# Tuning a minibinder against a bacterial death domain-containing protein

A lone aspartate sits in a loop beside an otherwise mostly helical binding site, where hydrophobic side chains mingle with glutamines, lysines and arginines. The site belongs to our target, a bacterial death domain-containing protein, and the starting design is a helical minibinder of 69 residues.

Target sequence: MPAVVVANEWVETARLFGDPENVITDALRNYSIEQCQQRINQAVAQITGYKQQYHCDYKHFHRAIQIDESFLTQIEAQNPLWEEDTMEWEYWLEEQQVWLNRLGDILRR

Starting binder: SDELQKELAEILRSMEDNGNDPESVINVVRFMADNDIEPTDEMRELIEKAAEGADEEDAEFFREFLDRN

This is the structural model for those sequences.
Amino acid sequence: MPAVVVANEWVETARLFGDPENVITDALRNYSIEQCQQRINQAVAQITGYKQQYHCDYKHFHRAIQIDESFLTQIEAQNPLWEEDTMEWEYWLEEQQVWLNRLGDILRR
Amino acid sequence: SDELQKELAEILRSMEDNGNDPESVINVVRFMADNDIEPTDEMRELIEKAAEGADEEDAEFFREFLDRN
């Protein structure tokens, strides 16, 4: 079982608030919850940015670039890096789901 | 649990501040459905709002979730 060493001054600080093991565990849990939320929010901001830039959600964007020649021509004229945006947009959708699942796992503990 | 509902509500609030994108909201709702998490009244309002902007398939999923819970 892996172990992490906590410096004595942090153990003594934790003791001010209660049982050190519980205080430290709760602090790490709260920190982890906040970190998950920040990453979910970051992903949401990126997804929203792409939706605003391309005036559609990813589902429709992905379909439209495959079957709508006029749409693709318009996109290429607006942003020659649209293929990179497609990969990043998909990445952020997946990242949101990953961090949501991780947050859920932490909260169920 | 109450904590899980609280944190998911904060996520949904954040999504509303960022344009209430149905693609993002549906991930939360799917997570809630998969984990048998009941929505709070606030969550219901946020999900209903997202459903207004969603395509027919996603809007139906949102409404079925809300009707079930």
């Amino acid at each position: 079982m892996p172990a992490v060493v906590v410096a004595n001054e942090w153990v003594e600080t934790a003791r001010l608030f209660g049982d050190p093991e519980n205080v430290i565990t709760d602090a790490l849990r709260n920190y982890s919850i906040e970190q998950c939320q920040q990453r979910i929010n970051q992903a949401v901001a990126q997804i929203t940015g792409y939706k605003q830039q391309y005036h559609c959600d990813y589902k429709h964007f992905h379909r439209a670039i495959q079957i709508d020649e006029s749409f693709l021509t318009q996109i290429e004229a607006q942003n020659p890096l649209w293929e990179e945006d497609t990969m990043e947009w998909e990445y952020w959708l997946e990242e949101q789901q990953v961090w949501l699942n991780r947050l859920g796992d932490i909260l169920r503990r | 649990s109450d904590e899980l509902q609280k944190e998911l509500a904060e996520i949904l609030r954040s999504m509303e501040d960022n344009g209430n994108d149905p693609e993002s909201v549906i991930n939360v709702v799917r997570f809630m459905a998969d984990n048998d998490i009941e929505p709070t009244d606030e969550m219901r309002e946020l999900i209903e709002k997202a459903a207004e902007g969603a395509d027919e398939e996603d809007a139906e999923f949102f409404r079925e979730f809300l009707d079930r819970n």

Every structure and binding effect described here is computed, not measured. Each mutant is compared with its parent, the best design so far, and all changes are made in the binder.

## Mutant 1: p.Leu8Trp/p.Ser24Gln

Leu8, in the binder's first helix, grazes target Leu100. Ser24, in the second, hydrogen-bonds to target Gln96.

The predicted effect on affinity is strongly detrimental, and the parent stays. No reliable binding pose emerges. Both replacements are larger, so crowding is plausible, but neither can be singled out.

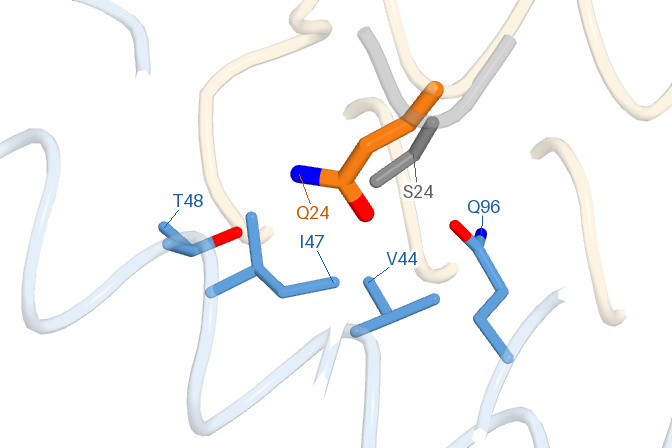
The p.Ser24Gln change near target Val44, Ile47, Thr48 and Gln96, with the old side chain gray, the new one orange and target residues blue. Throughout, dashed lines are the polar contacts of just the one model drawn; the description keeps to bonds found in a majority of the models.

## Mutant 2: p.Asn27Ser

Asn27, in the binder's second helix, forms a hydrogen bond with target Gln96.

This change likely makes the binder neither tighter nor looser, so it is not kept. Serine bonds to both Gln96 and Gln97 of the target, suggesting that a small hydroxyl can stand in for the amide.

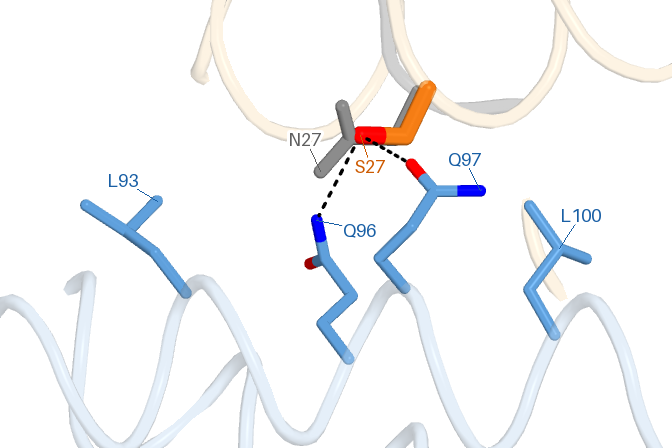
The p.Asn27Ser change beside target Leu93, Gln96, Gln97 and Leu100.

## Mutant 3: p.Leu8Met/p.Phe31Ser

Leu8 brushes target Leu100, while Phe31, in the second helix, rests against target Leu100 and Gly104.

In terms of predicted binding, the pair is a step backward and is dropped. The model cannot place this binder with confidence. Serine gives up a broad hydrophobic surface and methionine is more flexible than leucine, so either could be responsible.

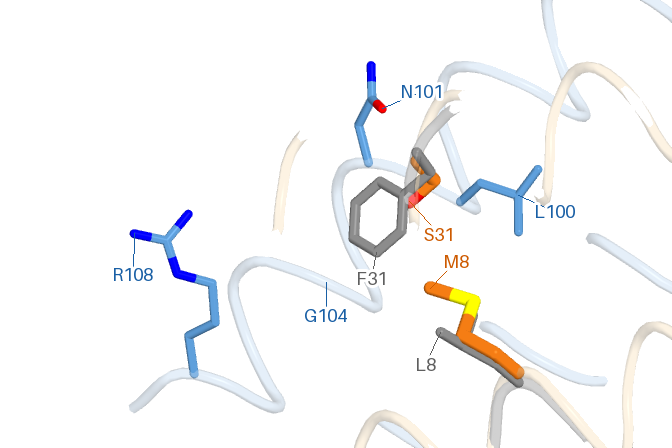
The p.Leu8Met/p.Phe31Ser changes with target Leu100, Asn101, Gly104 and Arg108.

## Mutant 4: p.Glu10Asp/p.Glu23Leu

Glu10, in the first helix, hydrogen-bonds to target Gln37. Glu23, in the second, lies against target Tyr58 and the loop aspartate, Asp57, whose negative charge it shares. It also bonds to the backbone of target Tyr58 and Lys59.

No effect on affinity is expected, and the parent stays. Asp10 makes no lasting contact, and Leu23 meets target Tyr58, Lys59 and Leu93. The binder's nearby loop gains contacts while its first helix loses some. Relief from charge repulsion may be offset by the lost hydrogen bonds.

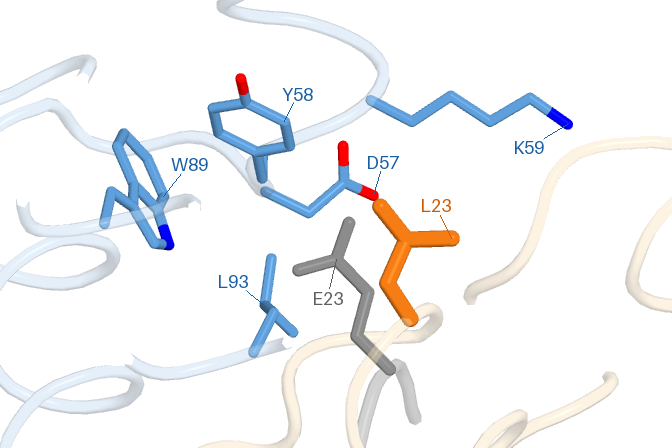
The p.Glu23Leu change among target Asp57, Tyr58, Lys59, Trp89 and Leu93.

## Mutant 5: p.Phe31Leu

The ring of binder Phe31 covers target Leu100 and Gly104.

This change likely makes a tighter binder, and the mutant becomes the parent. Leu31 itself only skims target Leu100, Asn101 and Arg108. However, binder Ile11 and Val28 now reach Leu100, and binder Asn35 settles against Arg108, although a couple of contacts elsewhere lapse. A smaller side chain that is still hydrophobic may let its neighbors sit closer.

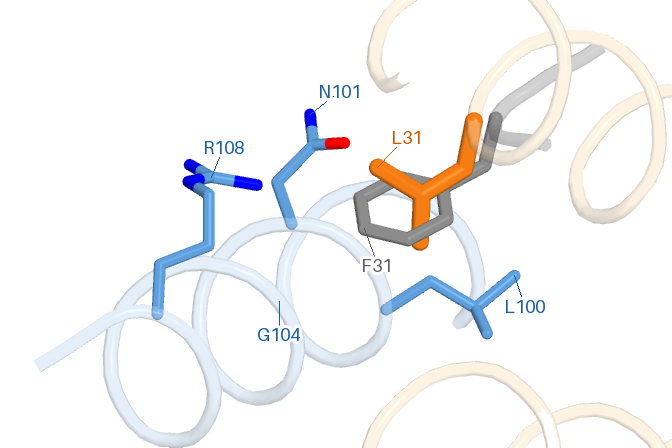
The p.Phe31Leu change facing target Leu100, Asn101, Gly104 and Arg108.

## Mutant 6: p.Leu4Ile

Leu4, near the start of the binder's first helix, leans on target Leu107.

For predicted binding, this is a step backward, and leucine stays. Ile4 still touches Leu107, but binder Glu3 and Glu7 lose their hold on it. Binder Ile11 trades target Leu100 for Gln37, and Glu7 gains target Ile33. Isoleucine branches next to the backbone, which may shift how the helix lies.

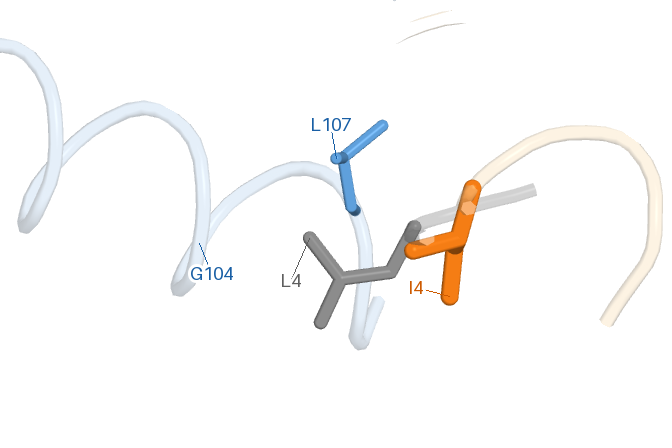
The p.Leu4Ile change next to target Gly104 and Leu107.

## Mutant 7: p.Glu7Gln

Glu7, in the binder's first helix, hydrogen-bonds to target Gln37 and lies along target Leu107.

The computed effect on affinity is detrimental, so the change is discarded. Gln7 keeps both interactions, though a distant salt bridge from binder Asp58 to target Lys59 disappears. The local contacts do not explain the result. Since the shape hardly differs, the negative charge may matter.

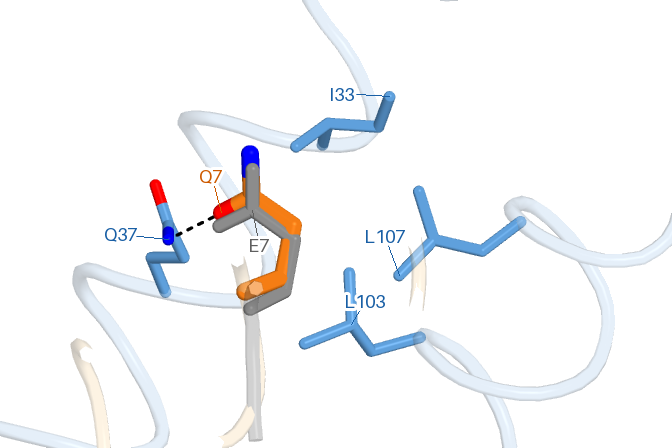
The p.Glu7Gln change with target Ile33, Gln37, Leu103 and Leu107.

## Mutant 8: p.Glu7Gln/p.Asn35His

Glu7 contacts target Gln37 and Leu107. Asn35, late in the second helix, rests against target Arg108 and hydrogen-bonds to it.

The pair likely makes a looser binder and is not kept. His35 preserves the Arg108 interactions, while Gln7 touches target Ile33 and Leu107 without bonding to Gln37. Gln7 is unfavorable alone, so histidine need not be at fault, but it brings no rescue.

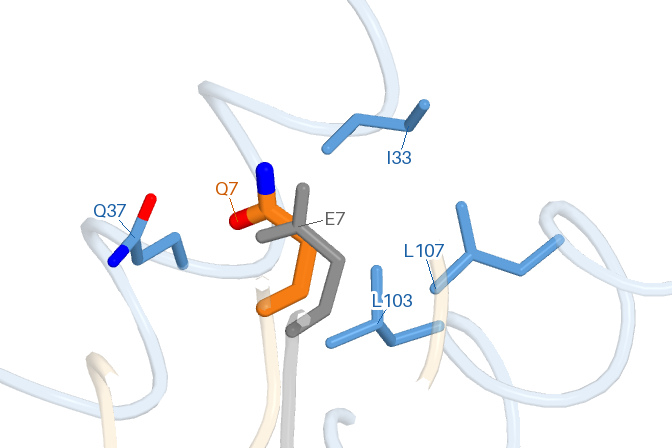
The p.Glu7Gln change of this double mutant, near target Ile33, Gln37, Leu103 and Leu107.

## Mutant 9: p.Leu8Glu/p.Glu23Thr

Leu8 makes glancing contact with target Leu100. Glu23 sits by target Asp57 and bonds to the backbone of target Tyr58 and Lys59.

In terms of modelled binding, this is a large step backward, and the parent stays. No dependable pose is found. Leu8 may face mainly into the binder's own core, where a charge would be costly, though threonine could contribute too.

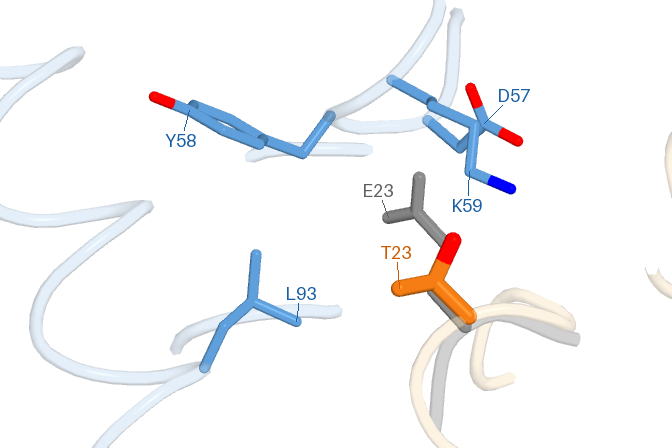
The p.Glu23Thr change, overlaid on the parent's pose, with target Asp57, Tyr58, Lys59 and Leu93.

## Mutant 10: p.Glu3Asp/p.Asn27Ser

Glu3, in the first helix, forms a salt bridge with target Arg29 and touches target Leu107. Asn27 bonds to target Gln96.

The expected effect on affinity is detrimental, and both changes are dropped. Asp3 keeps the salt bridge but loses Leu107, and Ser27 bonds only to target Gln97. Ser27 was neutral in an earlier parent, so suspicion falls tentatively on the shorter acid.

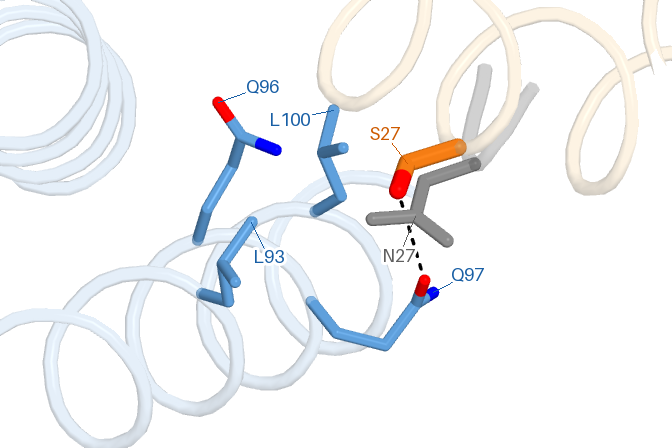
The p.Asn27Ser change of this double mutant, beside target Leu93, Gln96, Gln97 and Leu100.

## Mutant 11: p.Glu23Tyr

Binder Glu23 combines backbone hydrogen bonds to target Tyr58 and Lys59 with an awkward closeness to target Asp57.

Tyrosine likely makes the binder looser and is set aside. It contacts target Leu93 and gives up the interactions with Asp57, Tyr58 and Lys59. Removing the like charge is apparently not enough when the replacement leaves this patch.

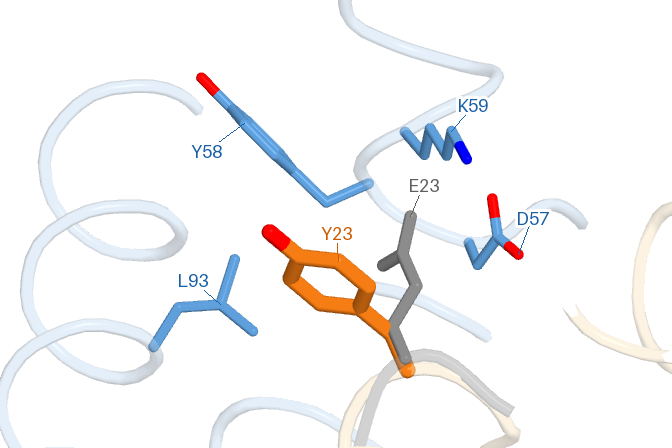
The p.Glu23Tyr change near target Asp57, Tyr58, Lys59 and Leu93.

## Mutant 12: p.Leu4Phe

Binder Leu4 makes hydrophobic contact with target Leu107.

In terms of predicted binding, this is a large improvement, and the mutant becomes the parent. Phe4 spans target Leu107 and Gly104. Binder Glu7 gains target Ile33 and a backbone hydrogen bond with Gln37, while Ile11 moves from target Leu100 to Gln37. Glycine has no side chain, so it probably leaves a hollow that the flat ring fills. Ile4 produced some of the same neighboring shifts without reaching Gly104, which supports this reading.

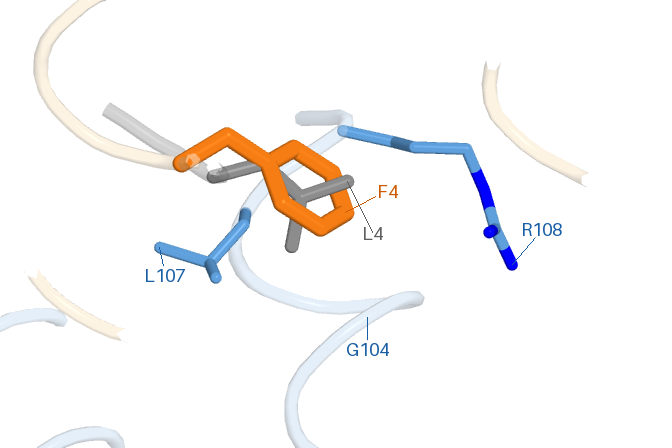
The p.Leu4Phe change with target Gly104, Leu107 and Arg108.

## Mutant 13: p.Leu8Glu

In the current parent, Leu8 only brushes target Leu103.

The predicted effect on affinity is strongly detrimental, so leucine stays. The binder has no convincing pose, and this time the change stands alone. So slight a target contact can hardly explain that. More likely, Leu8 supports the binder's fold or a hydrophobic environment that tolerates charge poorly.

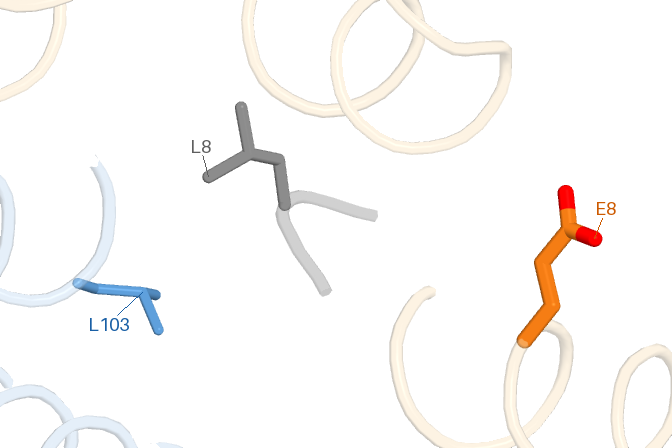
The p.Leu8Glu change, overlaid on the parent's pose, near target Leu103.

## Mutant 14: p.Glu10Lys

Binder Glu10 now has only a marginal contact with target Gln37.

Reversing its charge likely makes the binder neither tighter nor looser, and the parent stays. Lys10 is just as loosely engaged with Gln37, suggesting that this position faces mostly into solvent.

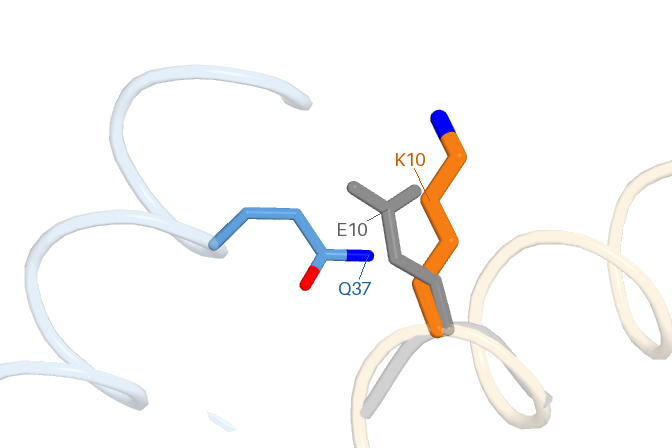
The p.Glu10Lys change beside target Gln37.

## Mutant 15: p.Glu23Gln/p.Asn27Gln

Glu23 lies against target Asp57 and Tyr58 and bonds to the neighboring backbone. Asn27 bonds to target Gln96.

For predicted binding, the pair is an improvement and becomes the parent. Gln23 rests against target Lys59, shedding both the repulsion and the backbone bonds. Gln27 keeps the Gln96 bond, adds bonds to the backbone of target Leu93 and Gln97, and nestles against Gln96, Gln97 and Leu100. Binder Glu57 regains a salt bridge with target Lys59, while binder Asp21 loses one with target Lys51. Longer reach at 27 and neutrality at 23 may both help, but neither change is tested alone.

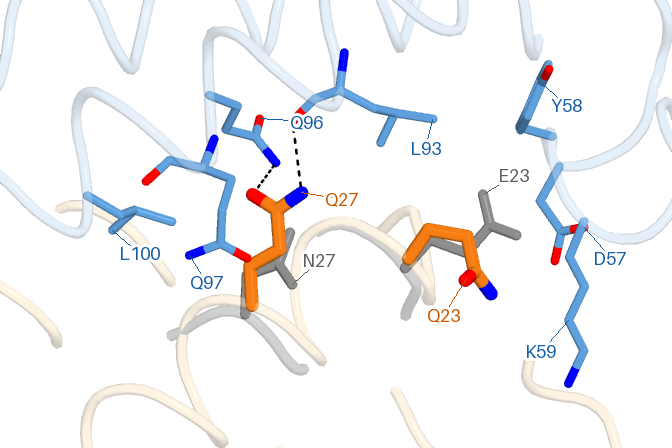
The p.Glu23Gln/p.Asn27Gln changes with target Asp57, Tyr58, Lys59, Leu93, Gln96, Gln97 and Leu100.

## Mutant 16: p.Glu3Phe/p.Glu7Asp

Glu3 pairs with target Arg29, Glu7 bonds to target Gln37 and touches Ile33, and both lie against target Leu107.

The computed effect on affinity is detrimental, and the parent stays. Phe3 forfeits the salt bridge and only grazes Arg29 and Leu107. Asp7 retains Leu107 and a bond to Gln37, but loses Ile33 and the backbone bond. Lost charge, lost reach or both could be responsible.

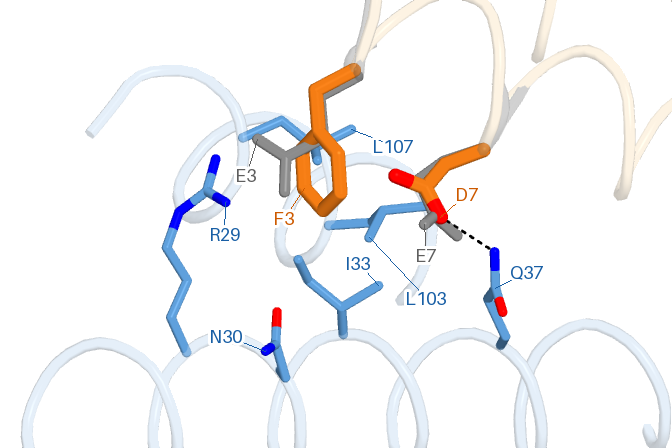
The p.Glu3Phe/p.Glu7Asp changes near target Arg29, Asn30, Ile33, Gln37, Leu103 and Leu107.

## What this target wants

The best design is mutant 15, which carries p.Leu4Phe/p.Glu23Gln/p.Asn27Gln/p.Phe31Leu. It is predicted to bind far better than the start, with a confidently modelled interface.

Final binder: SDEFQKELAEILRSMEDNGNDPQSVIQVVRLMADNDIEPTDEMRELIEKAAEGADEEDAEFFREFLDRN

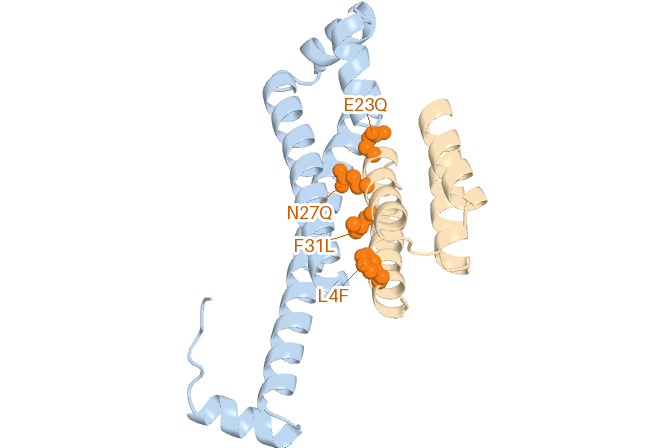
The final complex, with the target pale blue, the binder pale orange and the side chains that differ from the start as orange spheres.

The predictions favor well-fitted hydrophobic side chains along the target helix bearing Leu100, Gly104 and Leu107: an aromatic ring at binder position 4 and the smaller leucine at 31. Beside them, they favor long acids at 3 and 7, which reach target Arg29 and Gln37 while touching Leu107. Glutamines at 23 and 27 are favored as a pair, one neutral near target Asp57 and the other bonding around Gln96.

The remaining modelled contacts are little tested. Binder Ile11 and Met15 cover target Ile40 and Val44. Binder Ser14, Asn18, Ser24 and Asn35 bond to target Asn41, Thr48, Gln96 and Arg108, respectively, and the binder's acids at 55, 57 and 58 surround target Lys59.

Binder position 10 appears tolerant, whereas Leu8 is best left alone despite its slight contact. The predictions argue against a charge at 8, isoleucine at 4, tyrosine at 23 and glutamine at 7, and more tentatively against shortening either acid at 3 or 7.